The surface this binder is modelled to cover is a mostly helical face of an EthD family reductase from Sphingomonas sp. TF3. One stretch of helix displays leucine, tryptophan, alanine, valine and methionine side chains, with charged and polar residues nearby. The binder is a minibinder of 87 residues in three helices. Every structure and binding effect described here is computed, and none has been measured.

The target sequence is MGQERDQQAGRGQQDPRHPSVGLSDLWQHRTASDLWRNARRALLRVMAVITIIVCIKRKPGMTQEAFTAYWSDVHAPTLLACTDFTRHILSYVQHHLVVGGTAVAALFGASGDYDGVAALTFANEAALAAAFAEPKYITDVRPDEFNFVDIENCTTLLTSPFVVKAA

The starting binder sequence is MSELEKEQDEKLFAALDAGMKKELLETLKEYFADVDAPEIYEEAVDLLMKMKNTSDPEEKQRYMDEFDEVFKKLLAKYEEVERKRRQ

The predicted pose of the binder on its target:
């Protein structure tokens, strides 16, 4: 689907001190309030968090159980010890496959052949870039990924979350 | 934990903040036709950064309210410049 414009018909009471302006060569009903609304939307987009989604394939030769255990019991502590890297992260969730979940997933269409999903959230793209450029990520965390991840066969998505329903 | 680690952390965060500040500033200038209001732009950007960097909902709301007041000043400056342009 193409983009869906979120129509927000401002229904609030107008503050009498806000200029009701029939100003200038802009449309008379869109000068001040349109500028405010559009600038606010643009600023909120700049401030939107970014979630990188990594759909992970396990290293050939590992069982699913060994992969999941390594990820949670070895890699996660290694990552957390790298405070220079983790300070950039607002949220990090490992999504482990549910045992027997493949049959349920098939009810919703074709399923991928991934062994887990990492979701890491950053304040913006600059914070994401800075995190993965940290020397200790490069020396300590990245090499450990080669112990359990099939790096070349992962799929990475850079996303902007929109919360439809909160927990 | 050391004083050196704190100083290095502060230096890193300052660089990341500078990048976001720059993008916010350029966005504001774009929408207000780069009107000459450097102190107002800086105040607006600083409030947006404070709003982003606090986890306290009451502080976030206060910064948002302060930003709205600064935004009104920027709008007034823009309208003043547009009025003179029409003369």
């Amino acid at each position: 689907m193409g983009q869906e414009r979120d129509q927000q018909a401002g229904r609030g009471q107008q503050d009498p001190r806000h200029p009701s302006v029939g100003l200038s060569d802009l449309w008379q009903h869109r000068t001040a309030s349109d500028l405010w609304r559009n600038a606010r939307r643009a600023l909120l987009r700049v401030m939107a968090v970014i979630t990188i989604i990594v759909c992970i394939k396990r290293k050939p030769g590992m069982t699913q159980e060994a992969f999941t255990a390594y990820w949670s019991d070895v890699h996660a502590p290694t990552l957390l010890a790298c405070t220079d890297f983790t300070r950039h992260i607002l949220s990090y969730v490992q999504h482990h496959l549910v045992v027997g979940g493949t049959a349920v997933a098939a009810l919703f269409g074709a399923s991928g052949d991934y062994d887990g999903v990492a979701a890491l959230t950053f304040a913006n793209e600059a914070a994401l870039a800075a995190a993965f450029a940290e020397p200790k990520y490069i020396t300590d965390v990245r090499p450990d990924e080669f112990n359990f991840v099939d790096i070349e066969n992962c799929t990475t998505l850079l996303t902007s979350p929109f919360v439809v329903k909160a927990a | 934990m050391s004083e050196l680690e704190k100083e290095q952390d502060e230096k890193l965060f300052a660089a990341l903040d500078a990048g976001m500040k720059k993008e916010l500033l350029e966005t504001l200038k774009e929408y207000f036709a780069d009107v000459d209001a450097p102190e107002i732009y800086e105040e607006a950007v600083d409030l947006l950064m404070k709003m982003k960097n606090t986890s306290d909902p009451e502080e976030k709301q206060r910064y948002m309210d302060e930003f709205d007041e600064v935004f009104k000043k920027l709008l007034a400056k823009y309208e003043e410049v547009e009025r003179k342009r029409r003369q």

Each mutant is built on the parent, the best design so far, and compared with it. The starting binder is the first parent, and it has no reliably predicted position on the target.

L28→F and M64→S, when placed in the parent, shift predicted binding unfavorably. The first puts a bulky ring in the binder's first helix, and the second replaces a long nonpolar side chain in its third helix with a small polar one. Neither parent nor mutant docks convincingly, so contacts cannot apportion the loss. Both mutations are dropped.

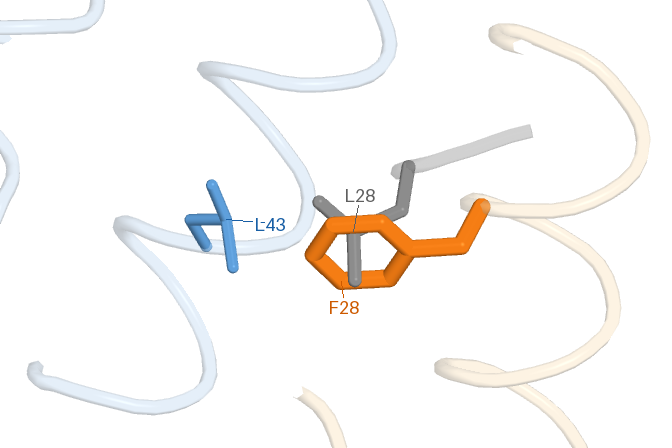
L28→F near target L43, with the old side chain in gray, the new one in orange and target residues in blue. Here and below, any dashes link polar atoms that lie close in one sampled model; only those that persist from model to model count as bonds in the text.

Next is the binder carrying T27→Q and R86→Q, which is predicted to underperform the parent. Glutamine lengthens the polar side chain at position 27 in the first helix and removes a positive charge near the end of the third. The binder's placement stays uncertain, and the parent is retained.

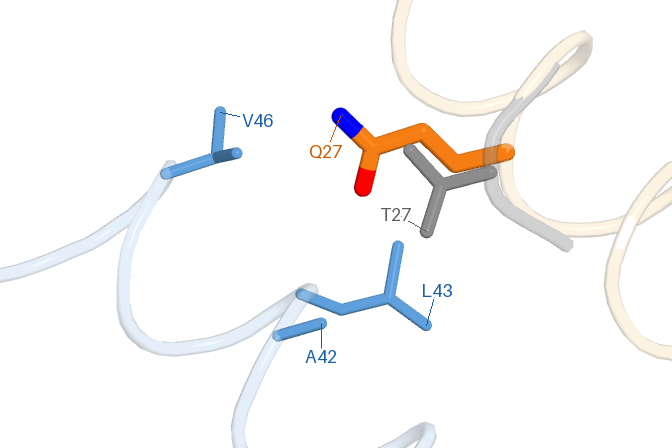
T27→Q with target A42, L43 and V46.

The K52→S mutant's predicted affinity probably sinks below the parent's. This mutation in the second helix stands alone, so the loss belongs to it. Serine gives up both the charge and the reach of lysine, but without a dependable pose it is unclear which matters. Lysine stays.

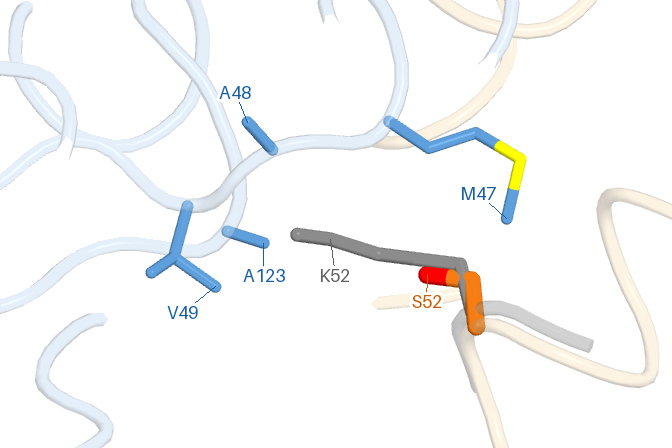
K52→S with target M47, A48, V49 and A123.

The mutant with L24→R, Y78→L and R86→I shows poorer modelled binding. It puts a charge in place of a leucine in the first helix, and swaps an aromatic ring and an arginine in the third for aliphatic side chains. No settled interface emerges to explain the result, and all three are discarded.

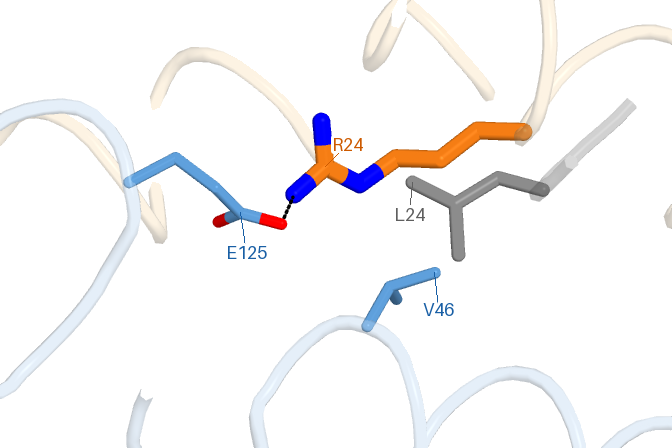
L24→R with target V46 and E125.

For the combination of D9→E, L12→F and D68→F, computed binding is weaker than that of the parent. An acid grows longer and a leucine becomes aromatic in the first helix, while the third trades an acid for a hydrophobic ring. The added nonpolar bulk does not yield a well-defined complex, and the parent is unchanged.

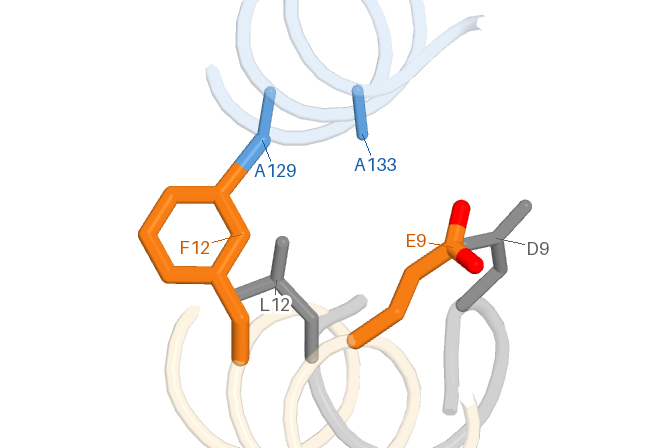
D9→E and L12→F with target A129 and A133.

Introducing L12→D, E23→G and L24→A moves predicted binding in an unfavorable direction. Together they strip two leucines from the first helix and insert a glycine, which generally destabilizes helices. Either effect could contribute, though the docking is too uncertain to tell. None is kept.

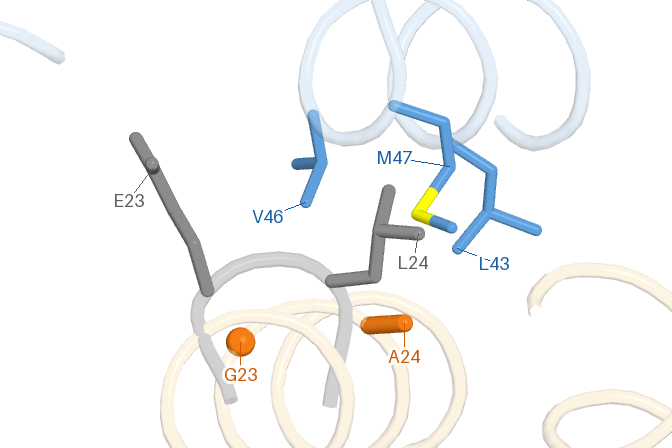
L24→A and E23→G with target L43, V46 and M47.

The binder carrying only L12→S roughly matches the parent in predicted binding. The small, polar serine makes no consistent contact with the target, which suggests that the leucine it replaces contributes little in this parent. With nothing gained, L12 remains.

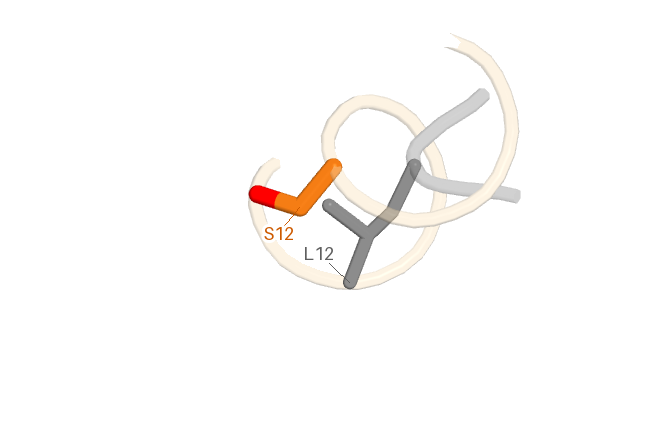
L12→S, with no target residue near enough to be drawn.

With L28→F, K52→L and E79→L, modelled affinity probably falls below the parent's. Each helix receives a hydrophobic side chain, twice at the cost of a charge, yet the binder finds no clear position. L28→F has now appeared in two weaker mutants, though never alone. The starting binder remains the parent.

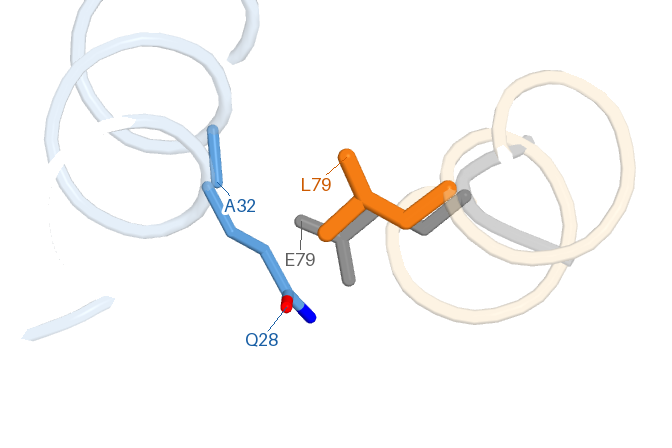
E79→L with target Q28 and A32.

The L16→H mutant shows better predicted binding. The binder now takes a definite pose, with H16 in its first helix resting against target A127. A histidine ring can pack while also offering polar nitrogens, which may suit this spot better than a purely hydrophobic leucine, although that contact hardly explains the whole change.

L16→H is carried forward, and the new parent has an interface to inspect. Binder E23 lies against target V46, binder L28 and F67 against target L43, and binder Y78 against target L35, while binder D68 forms a salt bridge with target R40.

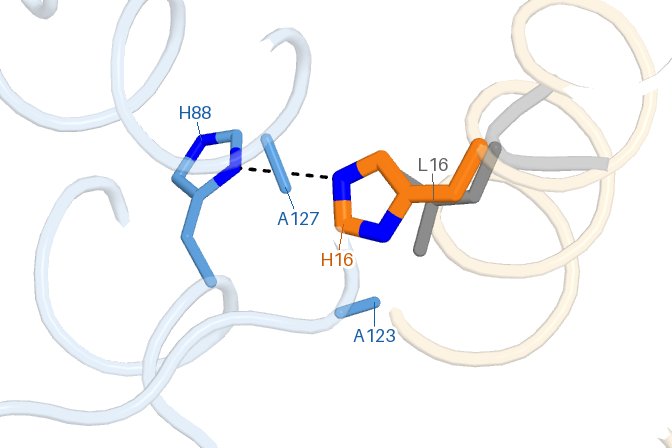
L16→H with target H88, A123 and A127.

In the case of D68→Y, binding is expected to be weaker than the parent's. The aspartate in the third helix pairs with the positive charge of target R40, which a neutral tyrosine cannot match, and the mutant no longer docks reliably. A reasonable inference is that the salt bridge helps hold the binder in place. This is also consistent with the earlier, weaker mutant containing D68→F. The aspartate stays.

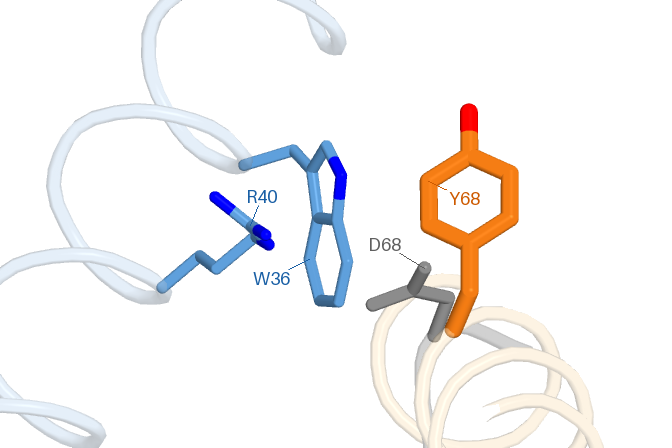
D68→Y with target W36 and R40.

A15→E, D68→Y and Y78→W, placed together in the parent, produce a large unfavorable shift in predicted binding. In the parent, A15 has no lasting target contact, D68 pairs with target R40, and Y78 leans on target L35. The mutant has no trustworthy pose. Losing the acid at position 68 is a likely contributor, since that mutation hurts by itself. The drop is larger here, but the effects of the other two mutations cannot be separated, and the set is rejected.

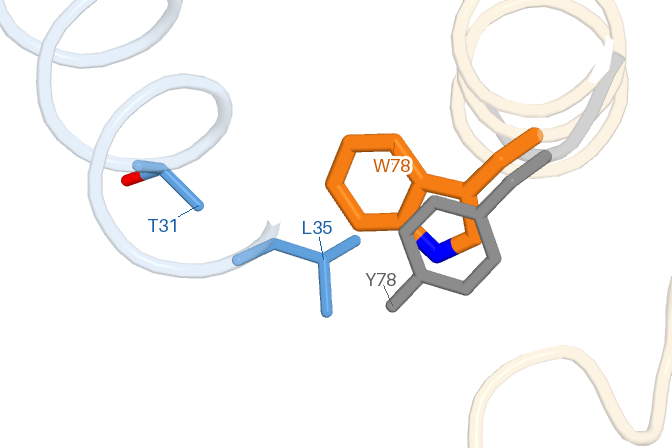
Y78→W with target T31 and L35.

The binder carrying A15→E and E23→Q outperforms the parent in modelled binding. Position 15 still makes no regular contact with the target. At position 23, glutamine keeps the glutamate's packing against target V46 and adds a hydrogen bond to target N124. A neutral amide plausibly sits more comfortably beside a valine than a charge does, and it can donate hydrogen bonds as well as accept them.

The pose also shifts. Binder H16 gains a hydrogen bond to the backbone of target R87, binder M20 reaches target V46, and binder T27 meets target A42, while binder F67 leaves target L43. The contacts point toward Q23, but neither mutation is tested alone. Both enter the parent.

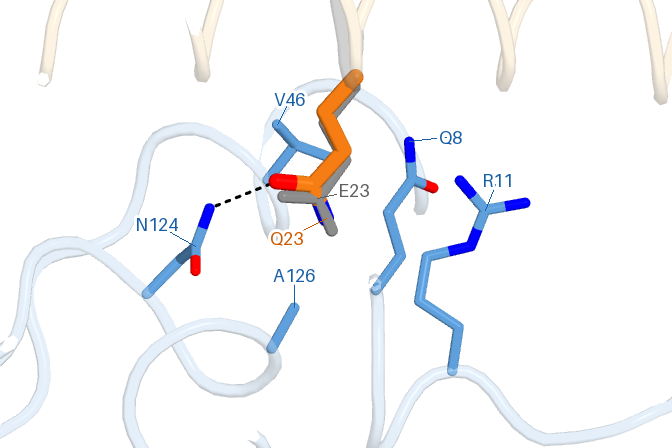
E23→Q with target Q8, R11, V46, N124 and A126.

The L28→V mutant's computed affinity probably drops below the parent's. Valine still touches target L43, as leucine does, but the binder repositions. In its third helix, M64, F67 and Y78 pick up target L44, L43 and A32, respectively. In its first helix, H16 and Q23 lose their hydrogen bonds to target R87 and N124, and M20 loses target V46.

The shorter, branched side chain may force a different fit, in which new packing does not repay what is lost. With phenylalanine also appearing only in weaker mutants, leucine seems the best fit of those tried, and it is retained.

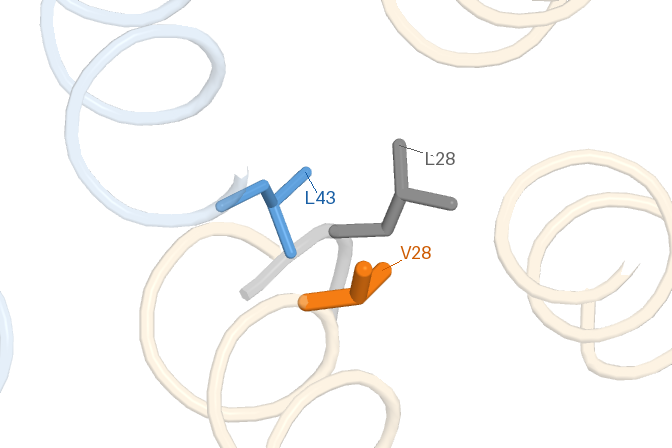
L28→V with target L43.

The mutant with L12→V, K52→Y and Y78→W shows better binding in the prediction. Binder L12 only grazes target R87, whereas valine settles against target R87 and H88. Binder K52 scarcely reaches target M47, whereas tyrosine lies against it and hydrogen bonds to target N124. A ring with a polar tip can serve both neighbors, which neither the serine nor the leucine tried here can readily do. At position 78, the broader tryptophan keeps target L35 and extends to target T31 and A32.

As the pose adjusts, binder Q8 meets target R87, and binder E15 meets target A130 but comes close to the like charge of target E134. The hydrogen bond from binder H16 to the target R87 backbone disappears, and binder M20 and Q23 leave target V46. All three mutations are carried forward and share the credit. Y78→W also appears in the much weaker mutant that lacks D68, so a mutation can be misjudged by the company it keeps.

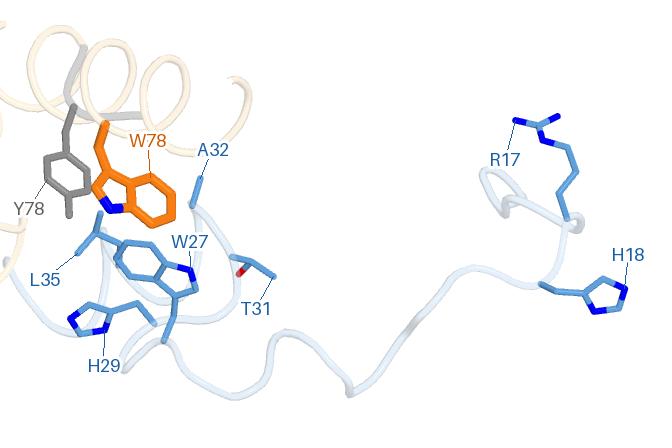
Y78→W with target H29, T31, A32 and L35.

With T27→V, predicted binding is stronger than that of the parent. Both side chains sit against target A42 and L43, and they are nearly the same shape, but valine has a methyl group where threonine has a hydroxyl. The likely benefit is that a polar group no longer presses on a nonpolar patch, a reading that also fits the weaker mutant containing T27→Q. Elsewhere, binder Q23 regains target V46 and the backbone of binder E5 hydrogen bonds to target R87, while binder V12 loses touch with that arginine. The mutation is kept.

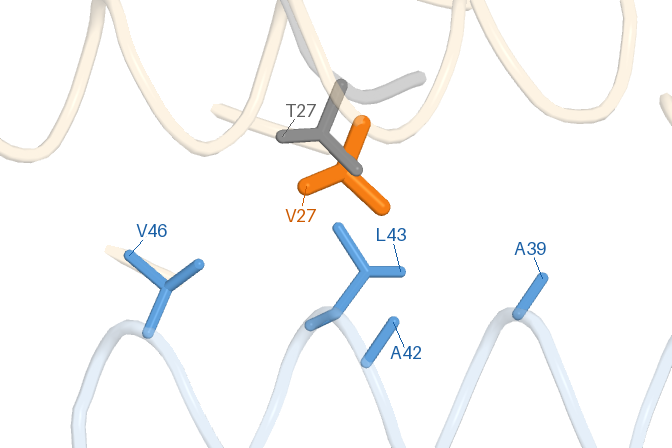
T27→V with target A39, A42, L43 and V46.

This mutant is the best design overall, with a confidently modelled interface and far better predicted binding than the starting binder. It carries L12→V, A15→E, L16→H, E23→Q, T27→V, K52→Y and Y78→W.

The final binder sequence is MSELEKEQDEKVFAEHDAGMKKQLLEVLKEYFADVDAPEIYEEAVDLLMKMYNTSDPEEKQRYMDEFDEVFKKLLAKWEEVERKRRQ

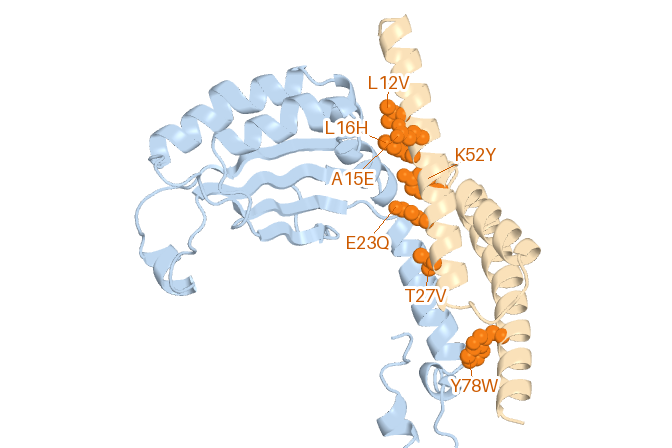
The whole final complex, with the target in pale blue, the binder in pale orange and the side chains that differ from the start as orange spheres.

The predictions favor close nonpolar coverage of the target helix running from A32 to M47. Binder L24, V27, L28, L48, F67 and F71 gather around target L43, while binder M20, L24, L48, M51 and Y52 cover target M47. Binder Y31, F32, F71 and L75 lie over the patch formed by target L35, W36 and A39, and binder W78 extends the coverage to target R30, T31 and A32. Many of these positions are never varied, so their importance is inferred from the structure. Single mutations support valine over threonine at position 27 and leucine over valine at position 28.

Around this core, the predictions favor polar groups with suitable partners: an acid at binder position 68 for target R40, and a histidine at position 16, which packs against target A127 and hydrogen bonds to target H88. Binder D9 also forms a salt bridge with target R87. Tyrosine at 52 for target M47 and N124, a neutral amide at 23 beside target V46, valine at 12 against target H88 and tryptophan at 78 are favored as parts of combinations. Binder E15 is less certain, given its closeness to target E134. The predictions argue against replacing the acid at 68 with an aromatic ring, shrinking the side chains at 28 or 52, putting a polar group at 27, or adding hydrophobic bulk without regard to what it faces.